A lysine juts from a helix of the target, with a leucine beside it and a tryptophan one turn further along. The target is a bacterial DUF3892 domain-containing protein, and the binder is a nanobody. All structures and outcomes here come from computer prediction, and none has been measured in the laboratory.

Target sequence: MTEIEITGIRKDNGNHENPFEAISHYRWVQHGTDNGGISPRLKVVGWLDDGVKAYVERVRPRAYCYVNTSRNGTRFLQTEADATEQNNLLKLPEV

Starting nanobody: QVQLVESGGGLVQAGGSLRLSCAASGRISSSDLMGWFRQAPGKEREFVAVVSLSGGSTDYAHSVKGRFTISRDNAKNTVYLQMNSLKPEDTAVYYCAVDLISRLSSQWDYWGQGTQVTVSS

The two are predicted to dock like this:
Amino acid sequence: MTEIEITGIRKDNGNHENPFEAISHYRWVQHGTDNGGISPRLKVVGWLDDGVKAYVERVRPRAYCYVNTSRNGTRFLQTEADATEQNNLLKLPEV
Amino acid sequence: QVQLVESGGGLVQAGGSLRLSCAASGRISSSDLMGWFRQAPGKEREFVAVVSLSGGSTDYAHSVKGRFTISRDNAKNTVYLQMNSLKPEDTAVYYCAVDLISRLSSQWDYWGQGTQVTVSS
């Protein structure tokens, strides 16, 4: 099972009605390895579509991500609805 | 293996338009990505735009959103970058790239040699 931790976000400096659309890139690390980096949103979305599990763990317990779609058709990662706000992707350090 | 051939670069005045093309040969699946990056002298290479095979999933750097449009011709395995309202800061070598989604990597898998775009004031 391939899992990645989302550890940071890069914003596009735009004005967005949906703040998740402002995230242009995610910083990630593959669980249990040195493999990681900063990748464009659509690339990371593609990994989740292929069955990669992604999570945020600013605090325990980790919050798993799913792919959501804005009304503009933009696909993005979001943590589960019942996850603590501390594990919201928008709370991650900016990179 | 995938080989990428870029074309369409050149010299244009500010406010003008150019259309870049990138023809891919080799096997690319519907989940793979094609995109454009650029590198100005003395700067790091930066993301510009990306499209999936579906043609409905695109993303852009904020600095080009509304001015640049990425599109794909699935029959020709070709991606285009329509660049409008060009500015001097768009001057760069533009690179086409392919990412095989099946690989978990921060790097893109194949790159073209680049095409120069120069925007004069």

Residues are numbered sequentially along each chain, not by an antibody scheme. The lysine is the target's K43, and its neighbours are L42 and W47. Every mutation is in the nanobody, and each mutant is compared with the parent sequence, the best design up to that point.

Q: In CDR2, D59 forms a salt bridge with the target's R41 and rests against L42. What does D59Q do?

A: Predicted affinity increases greatly, and this mutant becomes the parent sequence. The salt bridge is gone, but Q59 packs against R41 and hydrogen-bonds to the target's backbone at S24, R41 and L42. Glutamine reaches further than aspartate and can donate as well as accept hydrogen bonds, which probably suits this patch of backbone better than a charge does.

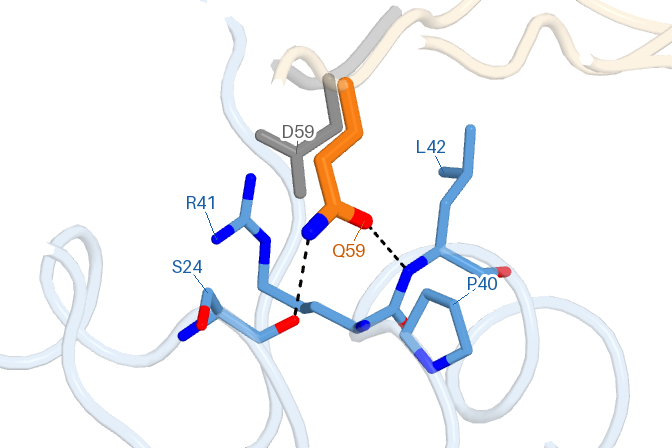
D59Q beside the target's S24, P40, R41 and L42, with the old side chain gray, the new one orange and target residues blue. These views use one predicted model apiece and draw its polar contacts as dashes; the text follows the consensus of the predictions, so the two can differ.

Q: S105 in CDR3 makes a backbone hydrogen bond to the target's K43. How does S105D fare?

A: Predicted affinity decreases, so the parent sequence stays. D105 keeps the backbone bond but forms no salt bridge with the lysine. The contacts do not explain the loss, though a charge that finds no partner may be costly at an interface.

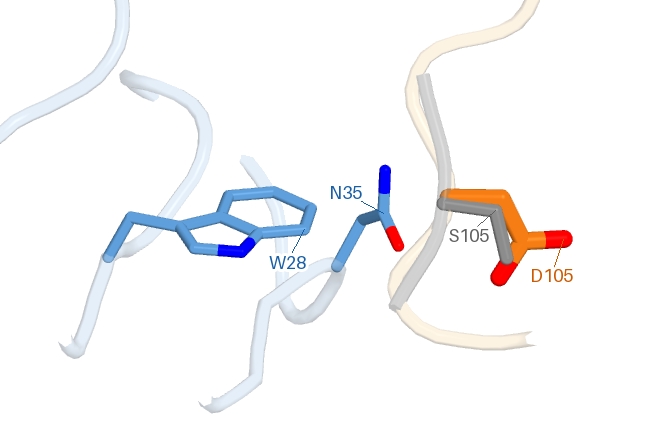
S105D with the target's W28 and N35.

Q: S102, also in CDR3, only grazes the target's D50. What follows from S102F?

A: Predicted affinity hardly moves, and the mutation is not kept. F102 makes no more contact than the serine, so this position seems to lie at the fringe of the interface.

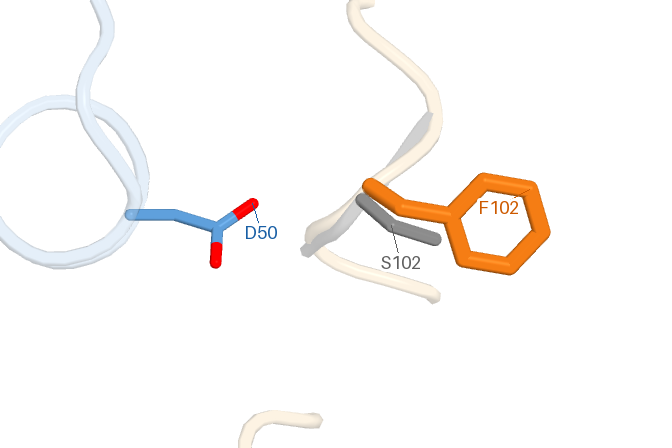
S102F with the target's D50.

Q: L33 in CDR1 lies against the target's K43. What happens with L33Y?

A: There is a large decrease in predicted affinity, and L33 stays. The mutant cannot be placed on the target with confidence, so its contacts are unknown. Leucine can nestle against the hydrocarbon part of a lysine, whereas a long, rigid tyrosine may not fit.

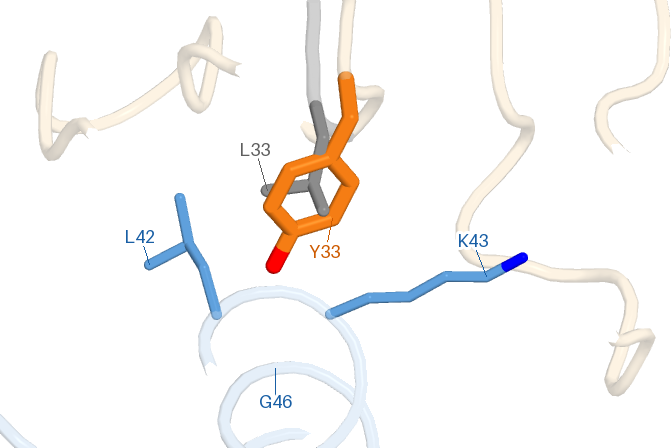
L33Y with the target's L42, K43 and G46.

Q: S52 in CDR2 just brushes the target's L42. What is the effect of S52F?

A: Predicted affinity is about the same, leaving the parent sequence in place. F52 packs against the target's L42 and G46, and Q59 also reaches L42, but I101 loses its contact with the target's D50. The gains and the loss may cancel.

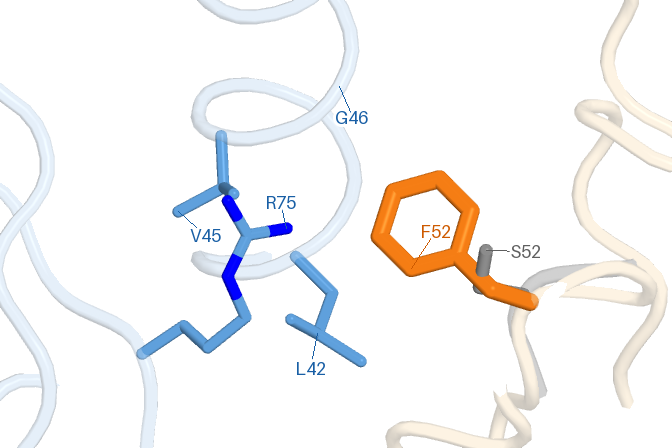
S52F with the target's L42, V45, G46 and R75.

Q: I101 in CDR3 sits on the target's G46, W47 and D50. How does I101Y compare?

A: Predicted affinity decreases, and isoleucine is retained. Y101 holds no stable contact with the target. Glycine leaves a shallow hollow on a helix, which a compact, branched side chain probably fills better than a flat ring.

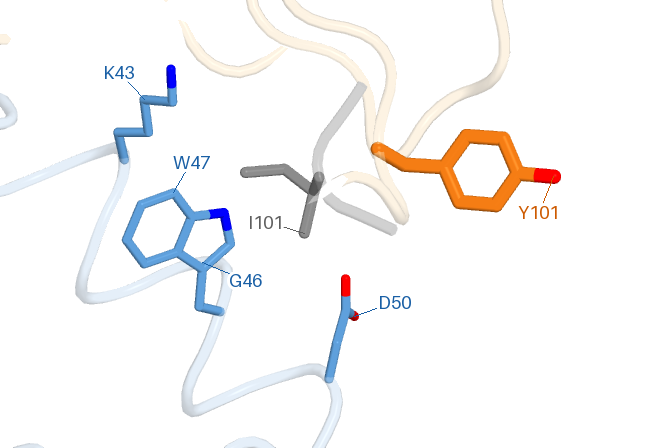
I101Y with the target's K43, G46, W47 and D50.

Q: T58 in CDR2 has only marginal contact with the target's L42. What comes of T58S?

A: No real change in affinity is predicted, and T58 remains. Serine is just as peripheral, suggesting that the threonine's methyl group contributes little.

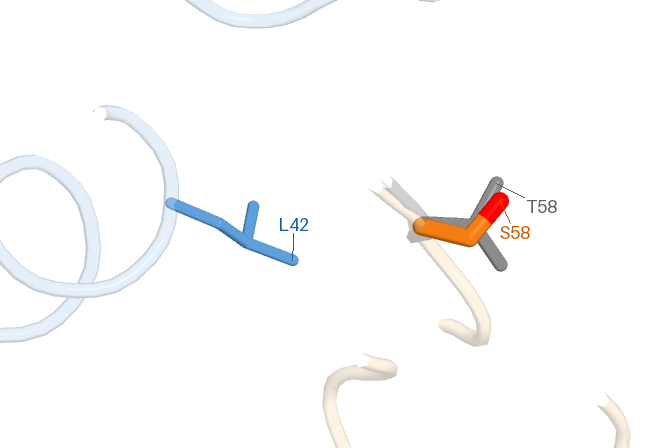
T58S with the target's L42.

Q: In CDR3, D99 packs against the target's K43 and forms a salt bridge with it, while S106 hydrogen-bonds to the backbone of G36 and touches G37. What does D99F+S106G do?

A: Predicted affinity decreases sharply, and neither mutation is kept. No reliable binding pose emerges. Phenylalanine cannot pair with the lysine's charge, and glycine gives up a hydroxyl and may loosen the loop, but this mutant cannot separate those effects.

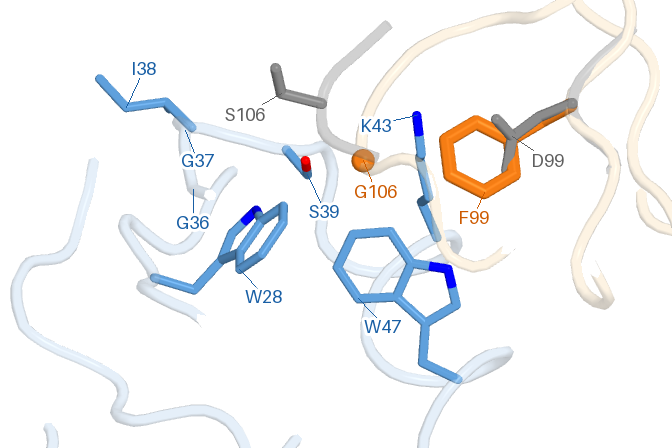
D99F+S106G laid onto the earlier design's pose, with the target's W28, G36, G37, I38, S39, K43 and W47.

Q: With D99 still paired to the target's K43 in the parent sequence, what does D99P do alone?

A: The decrease in predicted affinity is large, so D99 stays. Again the pose is uncertain. Both replacements tried here remove the negative charge, which points to the salt bridge as an anchor, although proline may also distort the base of CDR3.

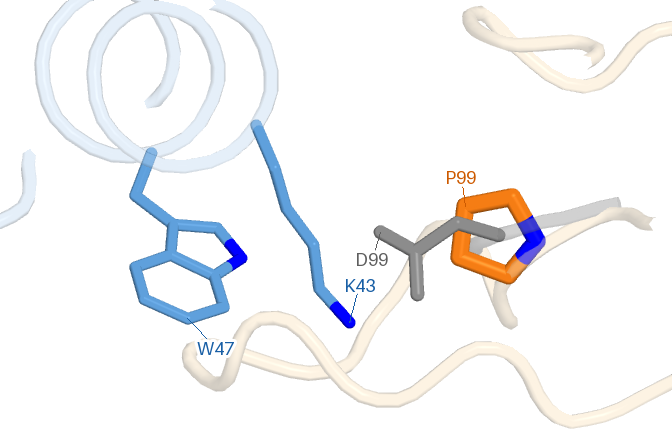
D99P laid onto the earlier design's pose, with the target's K43 and W47.

Q: The nanobody's V50, in CDR2, packs against the target's L42. What is the result of V50I?

A: Predicted affinity increases, and the parent sequence now carries V50I+D59Q. I50 keeps the contact with L42 and also reaches the target's P40. Isoleucine preserves valine's branching while adding a carbon, which likely fills a small hydrophobic gap.

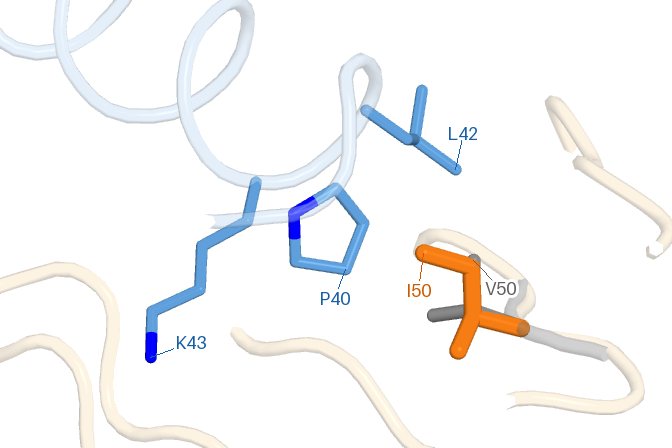
V50I with the target's P40, L42 and K43.

Q: L33 now touches the target's L42 and K43, and I101 lies on G46, W47 and D50 with a backbone hydrogen bond to W47. How does L33F+I101Y fare?

A: A steep decrease in predicted affinity rules out the pair. F33 still meets L42 and K43, but Y101 again has no lasting contact. Elsewhere, S106 gains packing on the target's G37 and W108 on K43, while Q107 loses its backbone bond to K43. Since I101Y was unfavorable alone, it probably accounts for part of the loss; the share due to L33F is unknown.

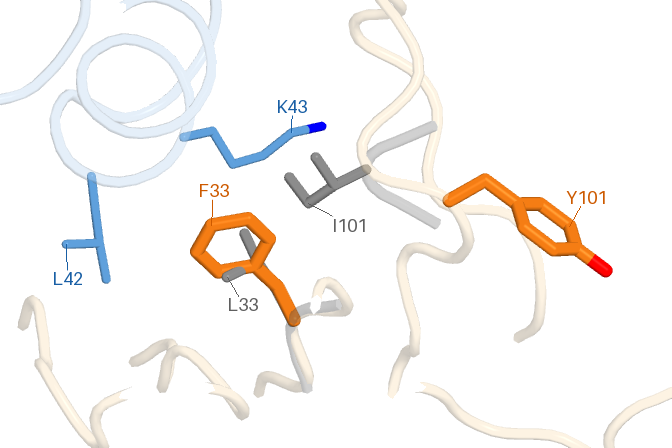
L33F+I101Y with the target's L42 and K43, the old binder laid onto the new pose.

Q: S52 lightly touches the target's L42. L104 in CDR3 packs among the target's I4, W28, Q30 and W47 and makes a backbone hydrogen bond to N35. What happens with S52M+L104M?

A: Predicted affinity increases, and both mutations join the parent sequence. M52 packs against L42. M104 trades W28 for the target's T2 and V52 while keeping its other contacts, including the bond to N35. Flexible, unbranched methionine may mould itself to these surfaces, but neither mutation was tried alone, so the credit belongs to the pair.

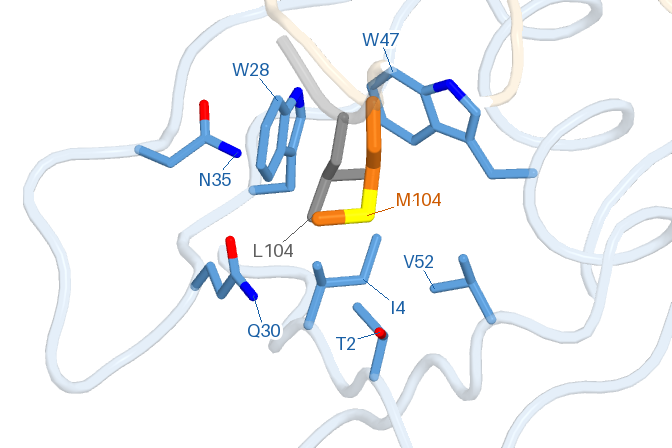
L104M with the target's T2, I4, W28, Q30, N35, W47 and V52.

Q: M52 rests on the target's L42. What does M52Y do?

A: Predicted affinity decreases, and methionine stays. Y52 touches the target's L42 and G46, and Q59 gains contact with L42, much as with S52F. The added contacts do not explain the decrease. Neither ring improves on its parent sequence, so perhaps rigid bulk here carries a cost that offsets its packing.

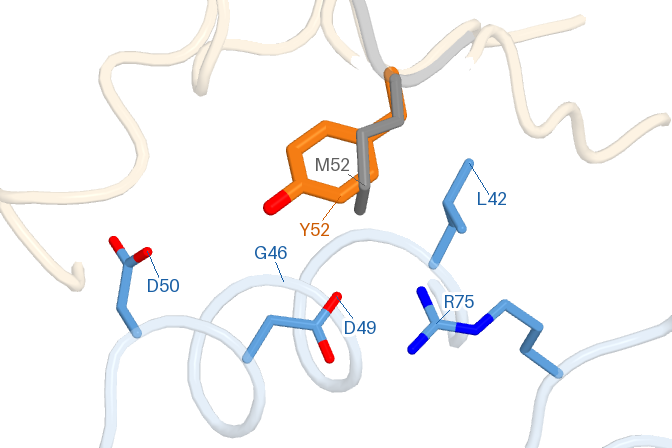
M52Y with the target's L42, G46, D49, D50 and R75.

Q: In CDR2, I50 packs against the target's P40 and L42, and S57 against L42. How does I50L+S57L compare?

A: Predicted affinity decreases greatly, and the parent sequence is unchanged. L50 keeps the same partners and L57 adds the target's R75, but L33 loses L42 and Q107 loses its backbone bond to K43. Different branching at 50 or extra bulk at 57 may shift the nanobody on the helix; the two cannot be told apart here.

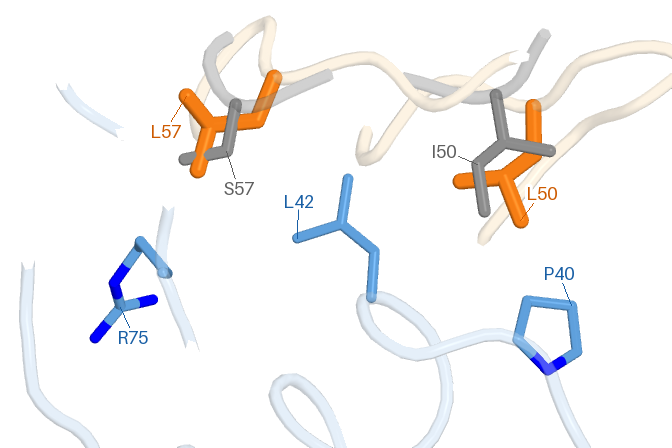
I50L+S57L with the target's P40, L42 and R75.

Q: W108 in CDR3 makes only glancing contact with the target's K43. What follows from W108Y?

A: The result is a large decrease in predicted affinity, so W108 remains. Y108 actually packs against K43, so direct contacts offer no explanation. The larger tryptophan may support the shape of CDR3 from within the nanobody.

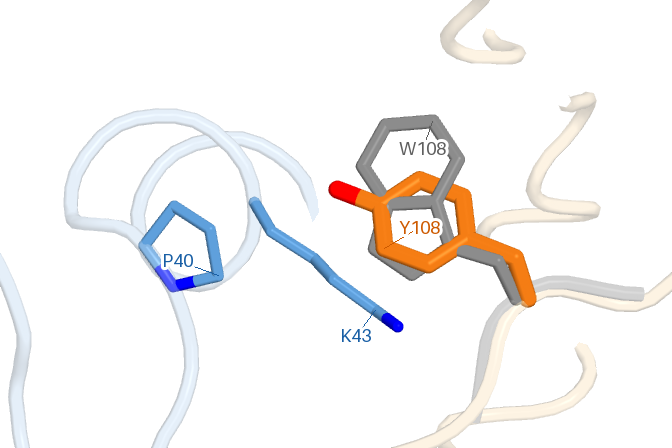
W108Y with the target's P40 and K43.

Q: S106 hydrogen-bonds to the backbone of the target's G36. What is the effect of S106K?

A: Predicted affinity is essentially level, and the mutation is not carried forward. K106 gives up that bond but packs against the target's G36 and G37 and makes a backbone hydrogen bond to K43. Meanwhile, framework residue H62 loses contact with the target's D12. This looks like a roughly even exchange.

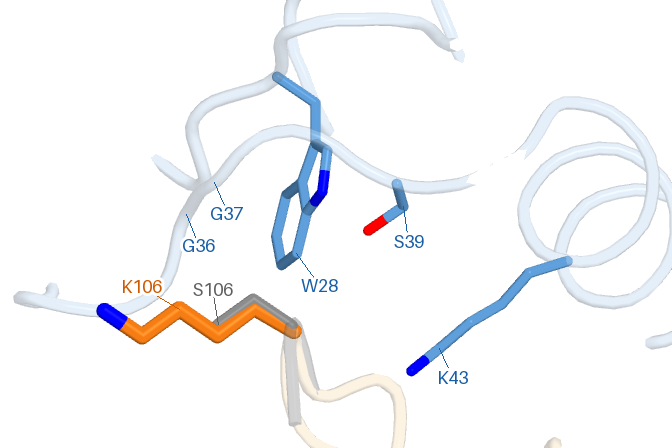
S106K with the target's W28, G36, G37, S39 and K43.

Q: S102 skims the target's D50, and Q107 in CDR3 makes a backbone hydrogen bond to K43. What comes of S102Y+Q107Y?

A: Predicted affinity shows no clear change, and the parent sequence stands. Y102 remains at the fringe and Y107 keeps the bond. A contact made through the main chain can survive a change of side chain, which probably explains the tolerance at 107.

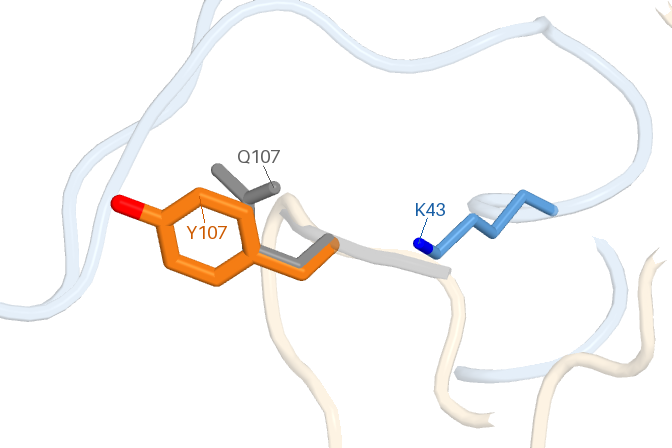
Q107Y with the target's K43.

The best design overall is V50I+S52M+D59Q+L104M. Its predicted affinity is far higher than that of the starting nanobody, and its interface is modelled with confidence.

Final nanobody: QVQLVESGGGLVQAGGSLRLSCAASGRISSSDLMGWFRQAPGKEREFVAIVMLSGGSTQYAHSVKGRFTISRDNAKNTVYLQMNSLKPEDTAVYYCAVDLISRMSSQWDYWGQGTQVTVSS

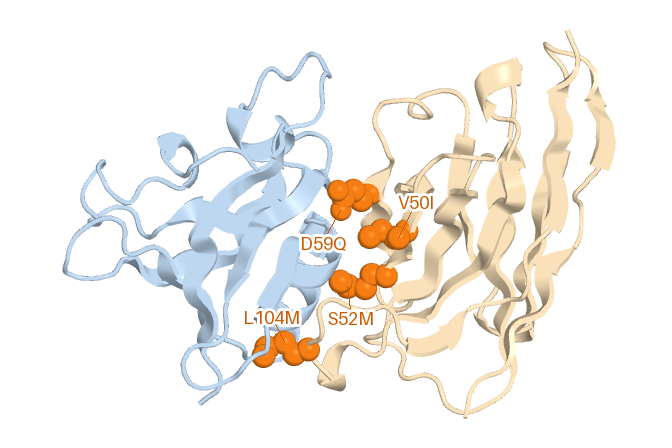
The final complex, with the target pale blue, the nanobody pale orange and side chains that differ from the start shown as orange spheres.

The predictions favor a binder that surrounds the target's K43, with aspartate at 99 for its charge, leucine at 33 against its side chain, and backbone hydrogen bonds from 105 and 107. Around the target's P40 and L42, they favor isoleucine at 50, with methionine at 52 and serine at 57 alongside. Position 59 does better with glutamine bonding to the target's backbone than with aspartate pairing with R41.

Near the target's W47, the preferred side chains are aliphatic: isoleucine at 101 over G46, and methionine at 104 reaching toward I4 and V52, though the two methionines are supported only as a pair. At the edge, the nanobody's H62 and K65 meet the target's loop around D12 in the model, but neither was varied.

The predictions argue against tyrosine at 33, 52, 101 or 108, aspartate at 105, loss of D99, and leucines at 50 and 57 together. The changes tried at 58, 102, 106 and 107 bring no gain. On this target, modelled affinity tends to follow a close fit of modest side chains more than added bulk.